Student: The target is a DUF2493 domain-containing protein from Actinomycetes: MTTPRVLVTGSRTWTDTTVIRDALAKIWQWRPDTVLVTGACPRGADRLAEECWTHWGGQIEQWLADWDRHGRAAGFRRNEHMVAAGADYCLAFIHDNSRGATHCAQAAQRAGIHTVIHRNCHSSTTKD

The starting binder is a nanobody, numbered sequentially along its chain: QVQLQESGGGLVQPGGSLRLSCAASGFTISNGVMGWFRQAPGKEREFVAASLVSSGLTNYADSVKGRFTISTDNAKNTVYLQMNSLNSGDTAVYYCAAVRGGRVDWSDPKFYAYWGQGTQVTVSS

Folding the sequences together gives this model.
């Protein structure tokens, strides 16, 4: 059997751990040997997903952006390489239409990767 | 042009402490993963500790957890390994390593592109 790969992408501003944990739990119940593939972003969806998956004992594959070589474009280039390496599923966690996370999710869709998008837009009515 | 220079090795008694330093040039440590590996005579190089410097996330080999601490000083572009409660099993040449782009596995030396020359740590009674 081929080991599944699940690509996680998401906003650096994503903070809802419950949404991430619930999505990952479905993957864990299906195949706990799945490799979680992330862009190694130090905040937001990447960090939350990595913390959850490693807490359960899962395997992580990280892709570093080369900021020294590519400057501001490094994140987009890393996302392109990460998508090109392939995955069975993509889980996207997009806050306020984050450009980087949106771009990565769209690249995954164009590559034919089954992509599930979770959105958290701060346009909801706030209770006083 | 990336250079890593370790320092701080030496002879220490069991139960003692040492702090290793690794100064980097040609590479901004906050843009990558910095790792420490060690190699005892006749043994394979083994993982000790690593940090994704930008986030402060760390990973340690089981044999050093609770005794060793990896840390950084980004202004000096330097990574440290504080080694406490040293025992004879910690005797080795310690290497600093770095990777700044692409796929990475923190504990696998094959993923690290840059290496220092090593510093000897000897624990003896």
């Amino acid at each position: 059997m081929t080991t599944p790969r699940v690509l996680v992408t998401g906003s650096r501003t994503w903070t809802d751990t419950t949404v991430i944990r619930d999505a990952l739990a479905k993957i864990w119940q299906w195949r706990p040997d799945t490799v979680l593939v992330t862009g190694a972003c130090p905040r937001g969806a990447d960090r939350l997903a990595e913390e959850c998956w490693t807490h359960w004992g899962g395997q992580i594959e990280q892709w570093l952006a080369d900021w020294d070589r590519h400057g501001r474009a490094a994140g987009f280039r890393r996302n392109e390489h990460m998508v090109a390496a392939g995955a069975d599923y993509c889980l996207a966690f997009i806050h306020d239409n984050s450009r980087g996370a949106t771009h990565c999710a769209q690249a995954a869709q164009r590559a034919g990767i089954h992509t599930v998008i979770h959105r958290n837009c701060h346009s909801s009515t706030t209770k006083d | 042009q990336v250079q890593l220079q370790e320092s701080g090795g030496g002879l220490v008694q069991p139960g003692g402490s040492l702090r290793l330093s690794c100064a980097a040039s040609g590479f901004t440590i906050s843009n990558g993963v910095m790792g420490w590996f060690r190699q005892a005579p006749g043994k394979e190089r083994e993982f000790v500790a690593a940090s994704l410097v930008s986030s402060g996330l760390t990973n340690y080999a089981d044999s050093v957890k609770g005794r060793f601490t990896i840390s950084t000083d980004n202004a000096k572009n330097t990574v440290y390994l504080q080694m406490n409660s040293l025992n004879s099993g910690d005797t080795a040449v310690y290497y600093c390593a770095a990777v700044r782009g692409g796929r990475v596995d923190w504990s696998d030396p094959k993923f690290y592109a840059y290496w220092g020359q090593g510093t000897q740590v000897t624990v003896s009674s």

Tutor: All the structures and outcomes here come from computation, and none is measured in an experiment.

Student: In the binder's CDR2, S54 rests against the target's loop residue P42. What does S54L do?

Tutor: It underperforms the starting design in silico, and no reliable pose emerges. Leucine may be too bulky here, though there are no contacts to confirm that. The starting design remains the incumbent.

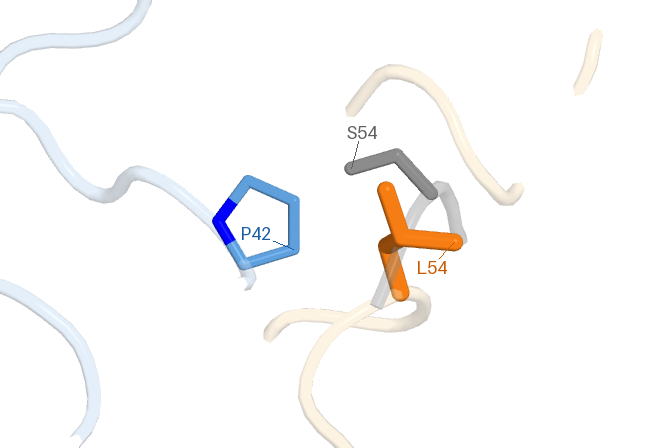
The S54L site is shown with target P42, with the old side chain in gray, the new one in orange and target residues in blue. Dashes in these pictures mark polar contacts in a single prediction; the text counts only contacts that most of the models share.

Student: What about F27H in CDR1, where the phenylalanine only grazes the target's D68?

Tutor: This variant is more likely to bind, by the model, and becomes the incumbent. H27 hydrogen-bonds to D68, as does the binder's Y114, while N31 and R100 give up their bonds to it. Binder V99 also meets target L64. A polar ring plausibly suits the nearby carboxylate better.

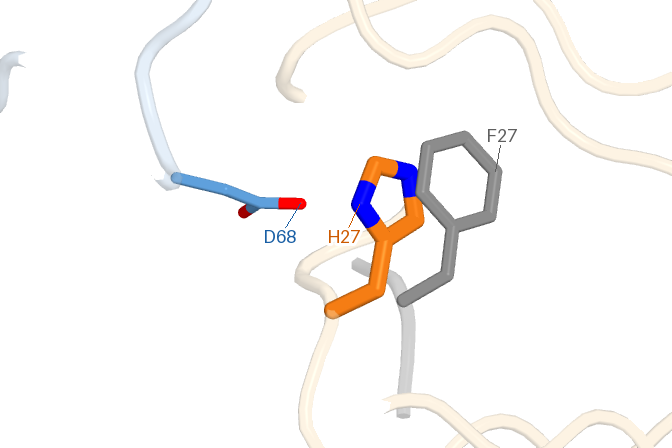
F27H is shown with target D68.

Student: D105 in CDR3 has no lasting contact with the target. How does D105R fare?

Tutor: It outperforms the incumbent in silico and is carried forward. R105 forms a salt bridge with target E61, hydrogen-bonds to Q59 and lies against V35. Reversing the charge beside E61 probably outweighs the proximity of the target's positive R5. Elsewhere, binder W106 reaches target I60, and H27 loses its bond to D68.

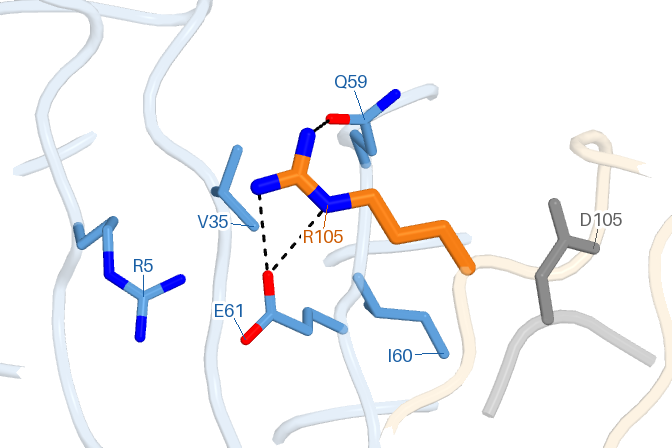
D105R is shown with target R5, V35, Q59, I60 and E61.

Student: In CDR2, L52 touches target A40, while S55 sits against P42 and R47, with a backbone hydrogen bond to R47. What happens with L52F and S55Q together?

Tutor: The pair is far less likely to bind, by the model. F52 contacts A40 and L64, and Q55 keeps P42 but bonds to the backbone of A40 instead of R47. The binder's S54 leaves P42, and W106 leaves I60. The larger side chains may displace the loop, but neither can be blamed individually.

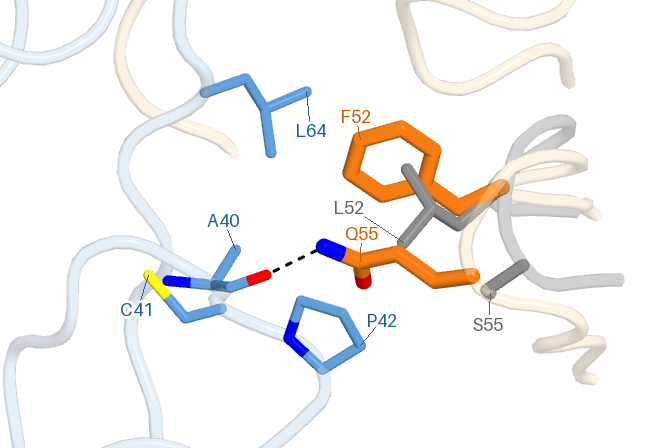
L52F and S55Q are shown with target A40, C41, P42 and L64, with the old binder laid onto the new pose.

Student: G32 in CDR1 just brushes the target's L64. And G32Y?

Tutor: It underperforms badly in silico. Y32 finds no stable partner, and the binder's L52, S54 and V99 lose their contacts with A40, P42 and L64, respectively. The ring may disturb how the neighboring loops sit.

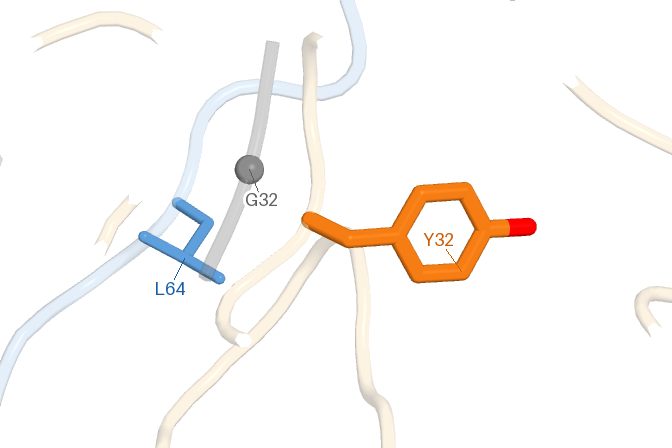
G32Y is shown with target L64.

Student: Suppose the binder's S55, against target P42 and R47, is changed alone, as S55F?

Tutor: By the model, that variant is much less likely to bind. Its pose is too uncertain to interpret, though I suspect this spot has no room for a ring.

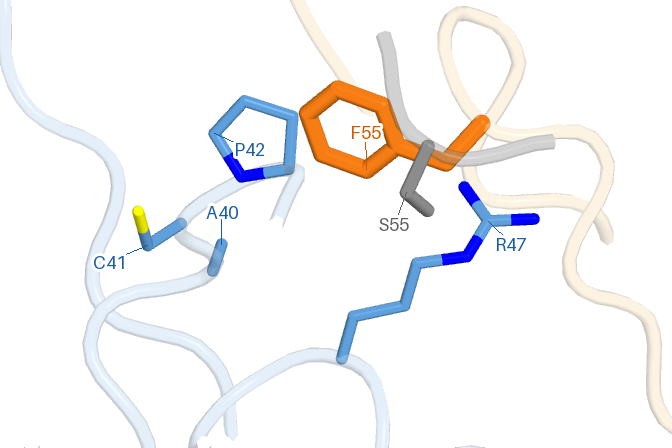
S55F is shown with target A40, C41, P42 and R47.

Student: What about S55D at that same position, with G56N, where the binder's glycine lightly touches target R47?

Tutor: This also underperforms by a wide margin in silico, without a dependable pose. Aspartate near arginine sounds attractive, but the loop may need serine's compactness, glycine's flexibility or both.

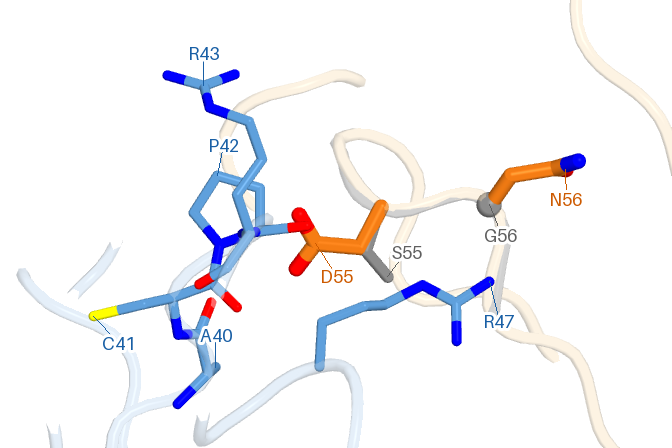
S55D and G56N are shown with target A40, C41, P42, R43 and R47, with the variant laid onto the earlier design's pose.

Student: V33 in CDR1 leans on L64 in a target strand. What does V33I give?

Tutor: A binder that is less likely to bind, by the model. I33 still meets L64, so the contacts don't explain the drop. The incumbent stays.

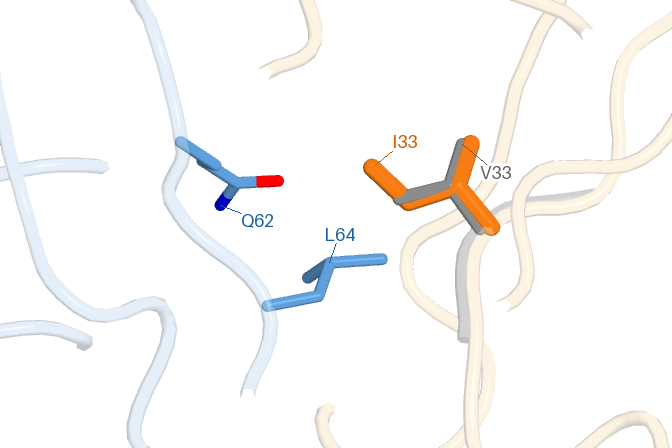
V33I is shown with target Q62 and L64.

Student: In CDR3, G101 skims target L64, A65 and D66, and G102 pairs its backbone with that of L64. How do G101F and G102P do?

Tutor: Together they heavily underperform in silico. F101 lies against all of those residues, and P102 touches W63 and keeps the backbone bond. However, binder V33 loses L64, S54 loses P42 and V104 loses its packing on Q62. A stiffer, bulkier loop may gain local contact at the expense of the wider fit.

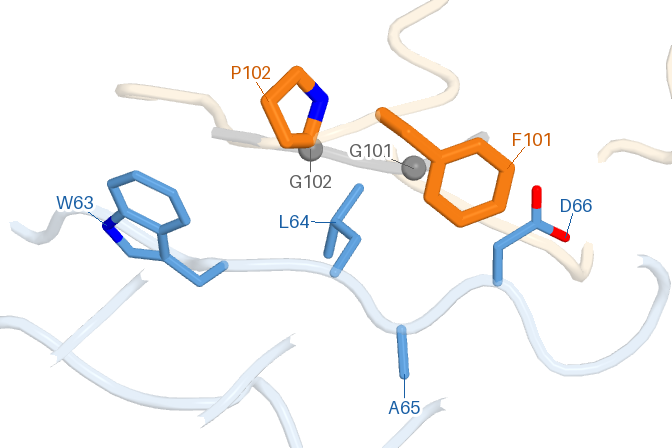
G101F and G102P are shown with target W63, L64, A65 and D66.

Student: Further along CDR3, W106 contacts target I60 and Q62, hydrogen-bonding to the latter, while S107 has no regular partner. What of W106Y with S107N?

Tutor: The combination is more likely to bind, by the model, and is the new incumbent. Y106 keeps I60 but releases Q62, and N107 hydrogen-bonds to target Q59. Binder N31 regains its bond to D68. The smaller ring and the added amide may both help, but this variant cannot separate them.

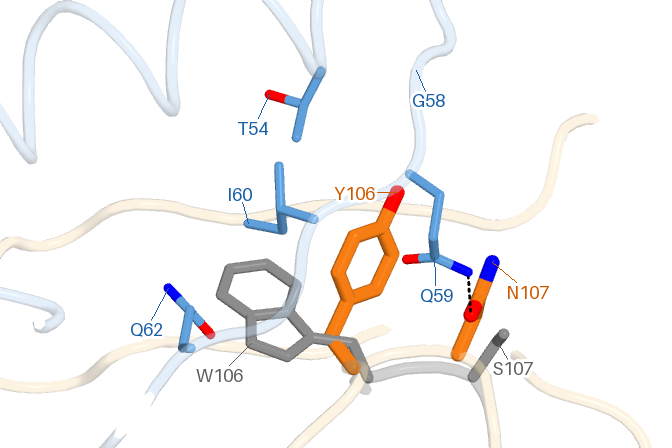
W106Y and S107N are shown with target T54, G58, Q59, I60 and Q62.

Student: The binder's V104 pairs backbones with target Q62 and nestles against Q62 and L64. What does V104R do?

Tutor: It underperforms severely in silico, and the model cannot place it with confidence. Valine favors strand geometry and suits the nonpolar L64, so a long, charged replacement could upset both features.

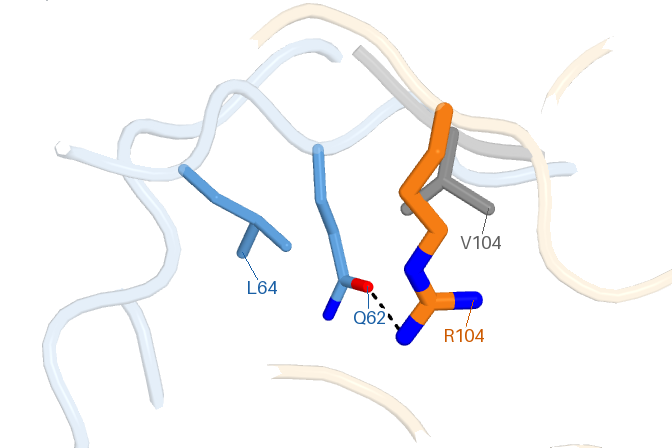
V104R is shown with target Q62 and L64.

Student: Binder N59 touches T54 on a target helix. Binder R103 lies along E61 and W63, salt-bridging E61 close to R5. What happens with N59Y and R103Q?

Tutor: That variant is less likely to bind, by the model. Y59 contacts T54 and I60, while binder L57 loses E50. Q103 keeps the packing but offers E61 a neutral hydrogen bond. Losing the salt bridge is a plausible cost, although the tyrosine could also contribute.

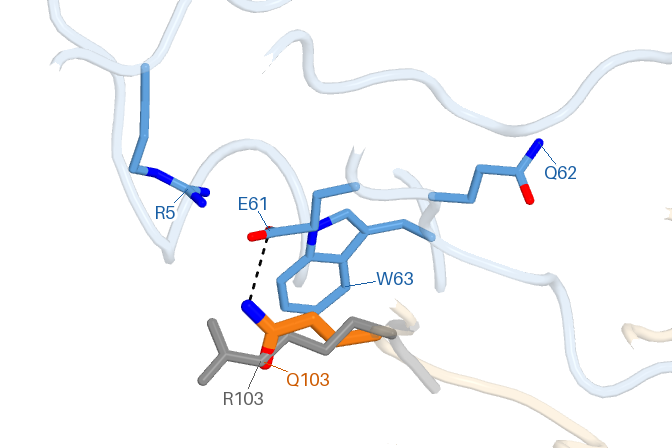
R103Q is shown with target R5, E61, Q62 and W63.

Student: Binder Y106 rests on target I60. What if Y106W restores the tryptophan while N107 stays?

Tutor: It greatly underperforms the incumbent in silico. W106 touches I60 and recovers its packing and hydrogen bond with Q62, but neighboring R105 no longer lies against target Q59. With N107 present, then, tyrosine is preferred, perhaps because the larger ring shifts the loop.

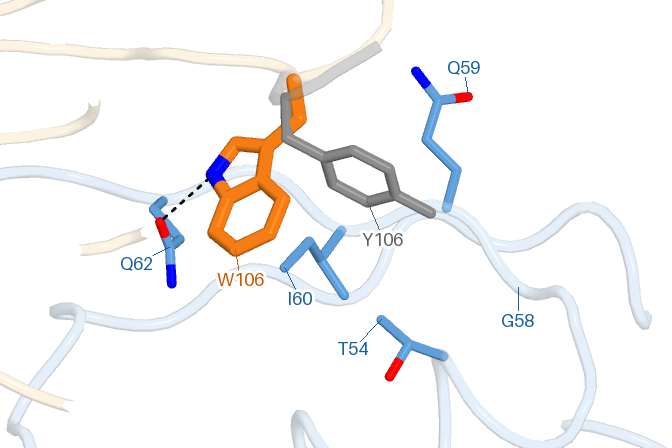
Y106W is shown with target T54, G58, Q59, I60 and Q62.

Student: Binder R105 lies across target V35, Q59 and E61, with a salt bridge to E61. How does R105K compare?

Tutor: It is far less likely to bind, by the model. K105 only grazes I60 and E61, and binder N107 loses its bond to Q59. Charge alone seems insufficient, and arginine's reach and broad, flat tip probably matter.

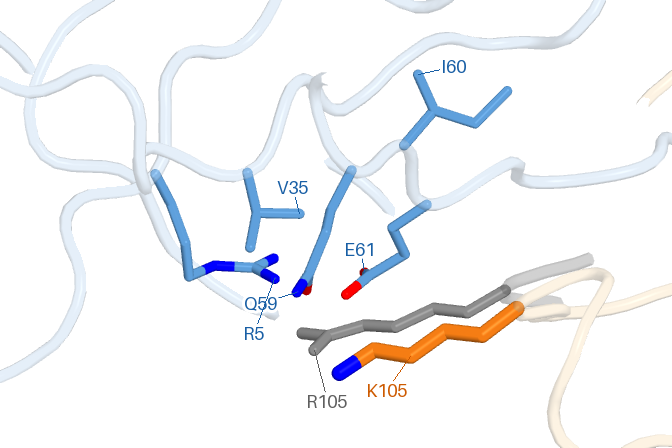
R105K is shown with target R5, V35, Q59, I60 and E61.

Student: And N59D alone, where the binder's asparagine meets target T54?

Tutor: In silico, it underperforms. D59 holds no consistent contact, although binder Y106 now reaches T54. A negative charge may be unwelcome beside a helix that carries E50 and E51.

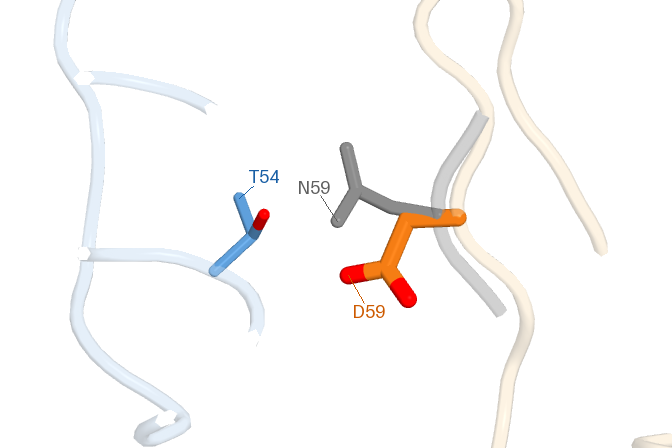
N59D is shown with target T54.

Student: Binder L57 lies along that helix at R47, E50 and E51, and G102 has its backbone bond to target L64. What about L57F with G102N?

Tutor: The pair is about as likely to bind, by the model, so the incumbent stays. F57 contacts E50 and I60, and N102 keeps the backbone bond while settling against L64. Binder L52 moves from A40 to L64, V33 loses L64 and N31 loses its bond to D68. Gains and losses may simply cancel.

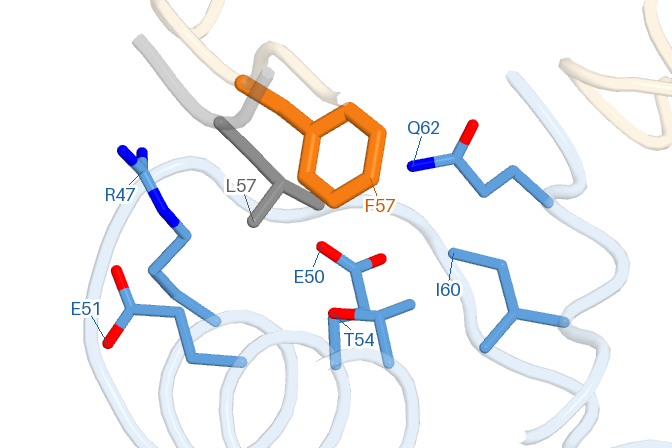
L57F is shown with target R47, E50, E51, T54, I60 and Q62.

Student: Binder L52 sits on target A40, and Y106 on I60. What do L52N and Y106Q do?

Tutor: They perform on a par with the incumbent in silico and are not kept. Q106 only brushes target Q62, but N52 and binder S55 hydrogen-bond to it. Binder L57 trades E50 for I60 and Q62, while V104 loses its packing on Q62. The polar bonds may compensate for the missing ring.

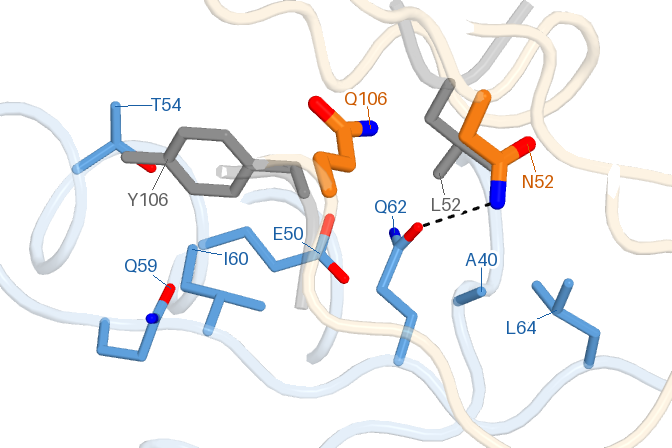
L52N and Y106Q are shown with target A40, E50, T54, Q59, I60, Q62 and L64.

Student: Returning to the binder's V33, against target L64, how does V33S fare?

Tutor: It is much less likely to bind, by the model. S33 hardly reaches Q62 or L64, and binder V104 no longer packs against Q62. Since isoleucine also does worse, this position seems to need a nonpolar group of just valine's size.

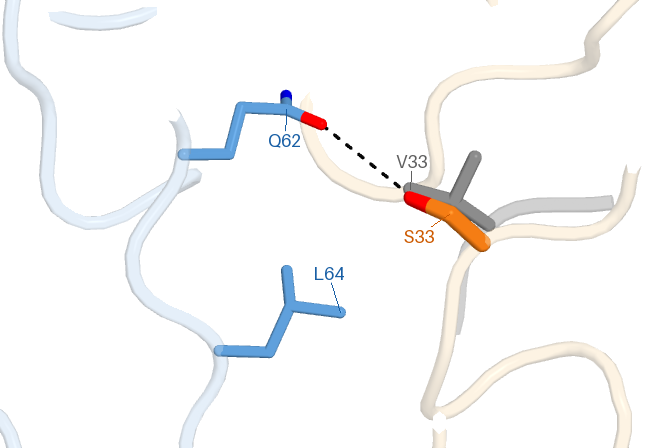
V33S is shown with target Q62 and L64.

Student: Which design comes out best overall?

Tutor: The one carrying F27H, D105R, W106Y and S107N. It far outperforms the starting design in silico, and its interface is predicted with confidence. Its sequence is: QVQLQESGGGLVQPGGSLRLSCAASGHTISNGVMGWFRQAPGKEREFVAASLVSSGLTNYADSVKGRFTISTDNAKNTVYLQMNSLNSGDTAVYYCAAVRGGRVRYNDPKFYAYWGQGTQVTVSS

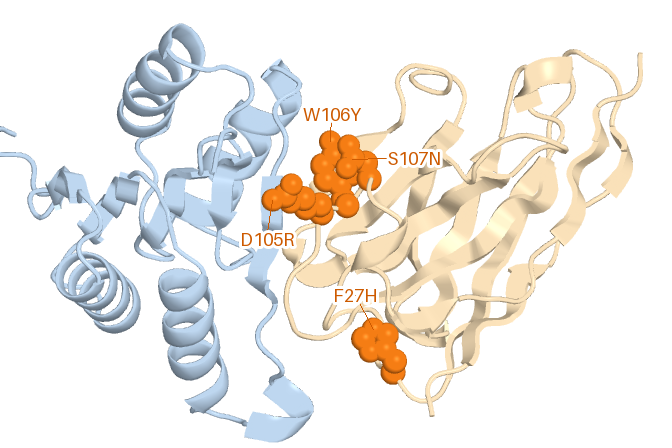
The whole final complex is shown with the target in pale blue, the binder in pale orange and the side chains that differ from the start as orange spheres.

Student: So what does this target want from a binder?

Tutor: The predictions favor a CDR3 running along the target's strand from I60 to L64, with backbone bonds from G102 to L64 and from V104 to Q62. They favor valines at binder positions 33 and 104 against L64, and arginines at 103 and 105 around E61, with the clearer evidence for 105. Tyrosine at 106 covers I60, alongside asparagine at 107 bonding to Q59. Histidine is preferred to phenylalanine at 27, although N31 supplies the final bond to D68.

In CDR2, the predictions favor small serines at 54 and 55 beside target P42, and a neutral asparagine at 59 by T54. Positions 52 and 57 appear more adaptable, though they only change in paired mutations.

They disfavor bulk at binder positions 32, 54 and 55, the phenylalanine and proline pair at 101 and 102, arginine at 104, lysine at 105, aspartate at 59, and tryptophan at 106 next to N107. Extra contacts at one site often fail to help when the neighboring residues lose theirs.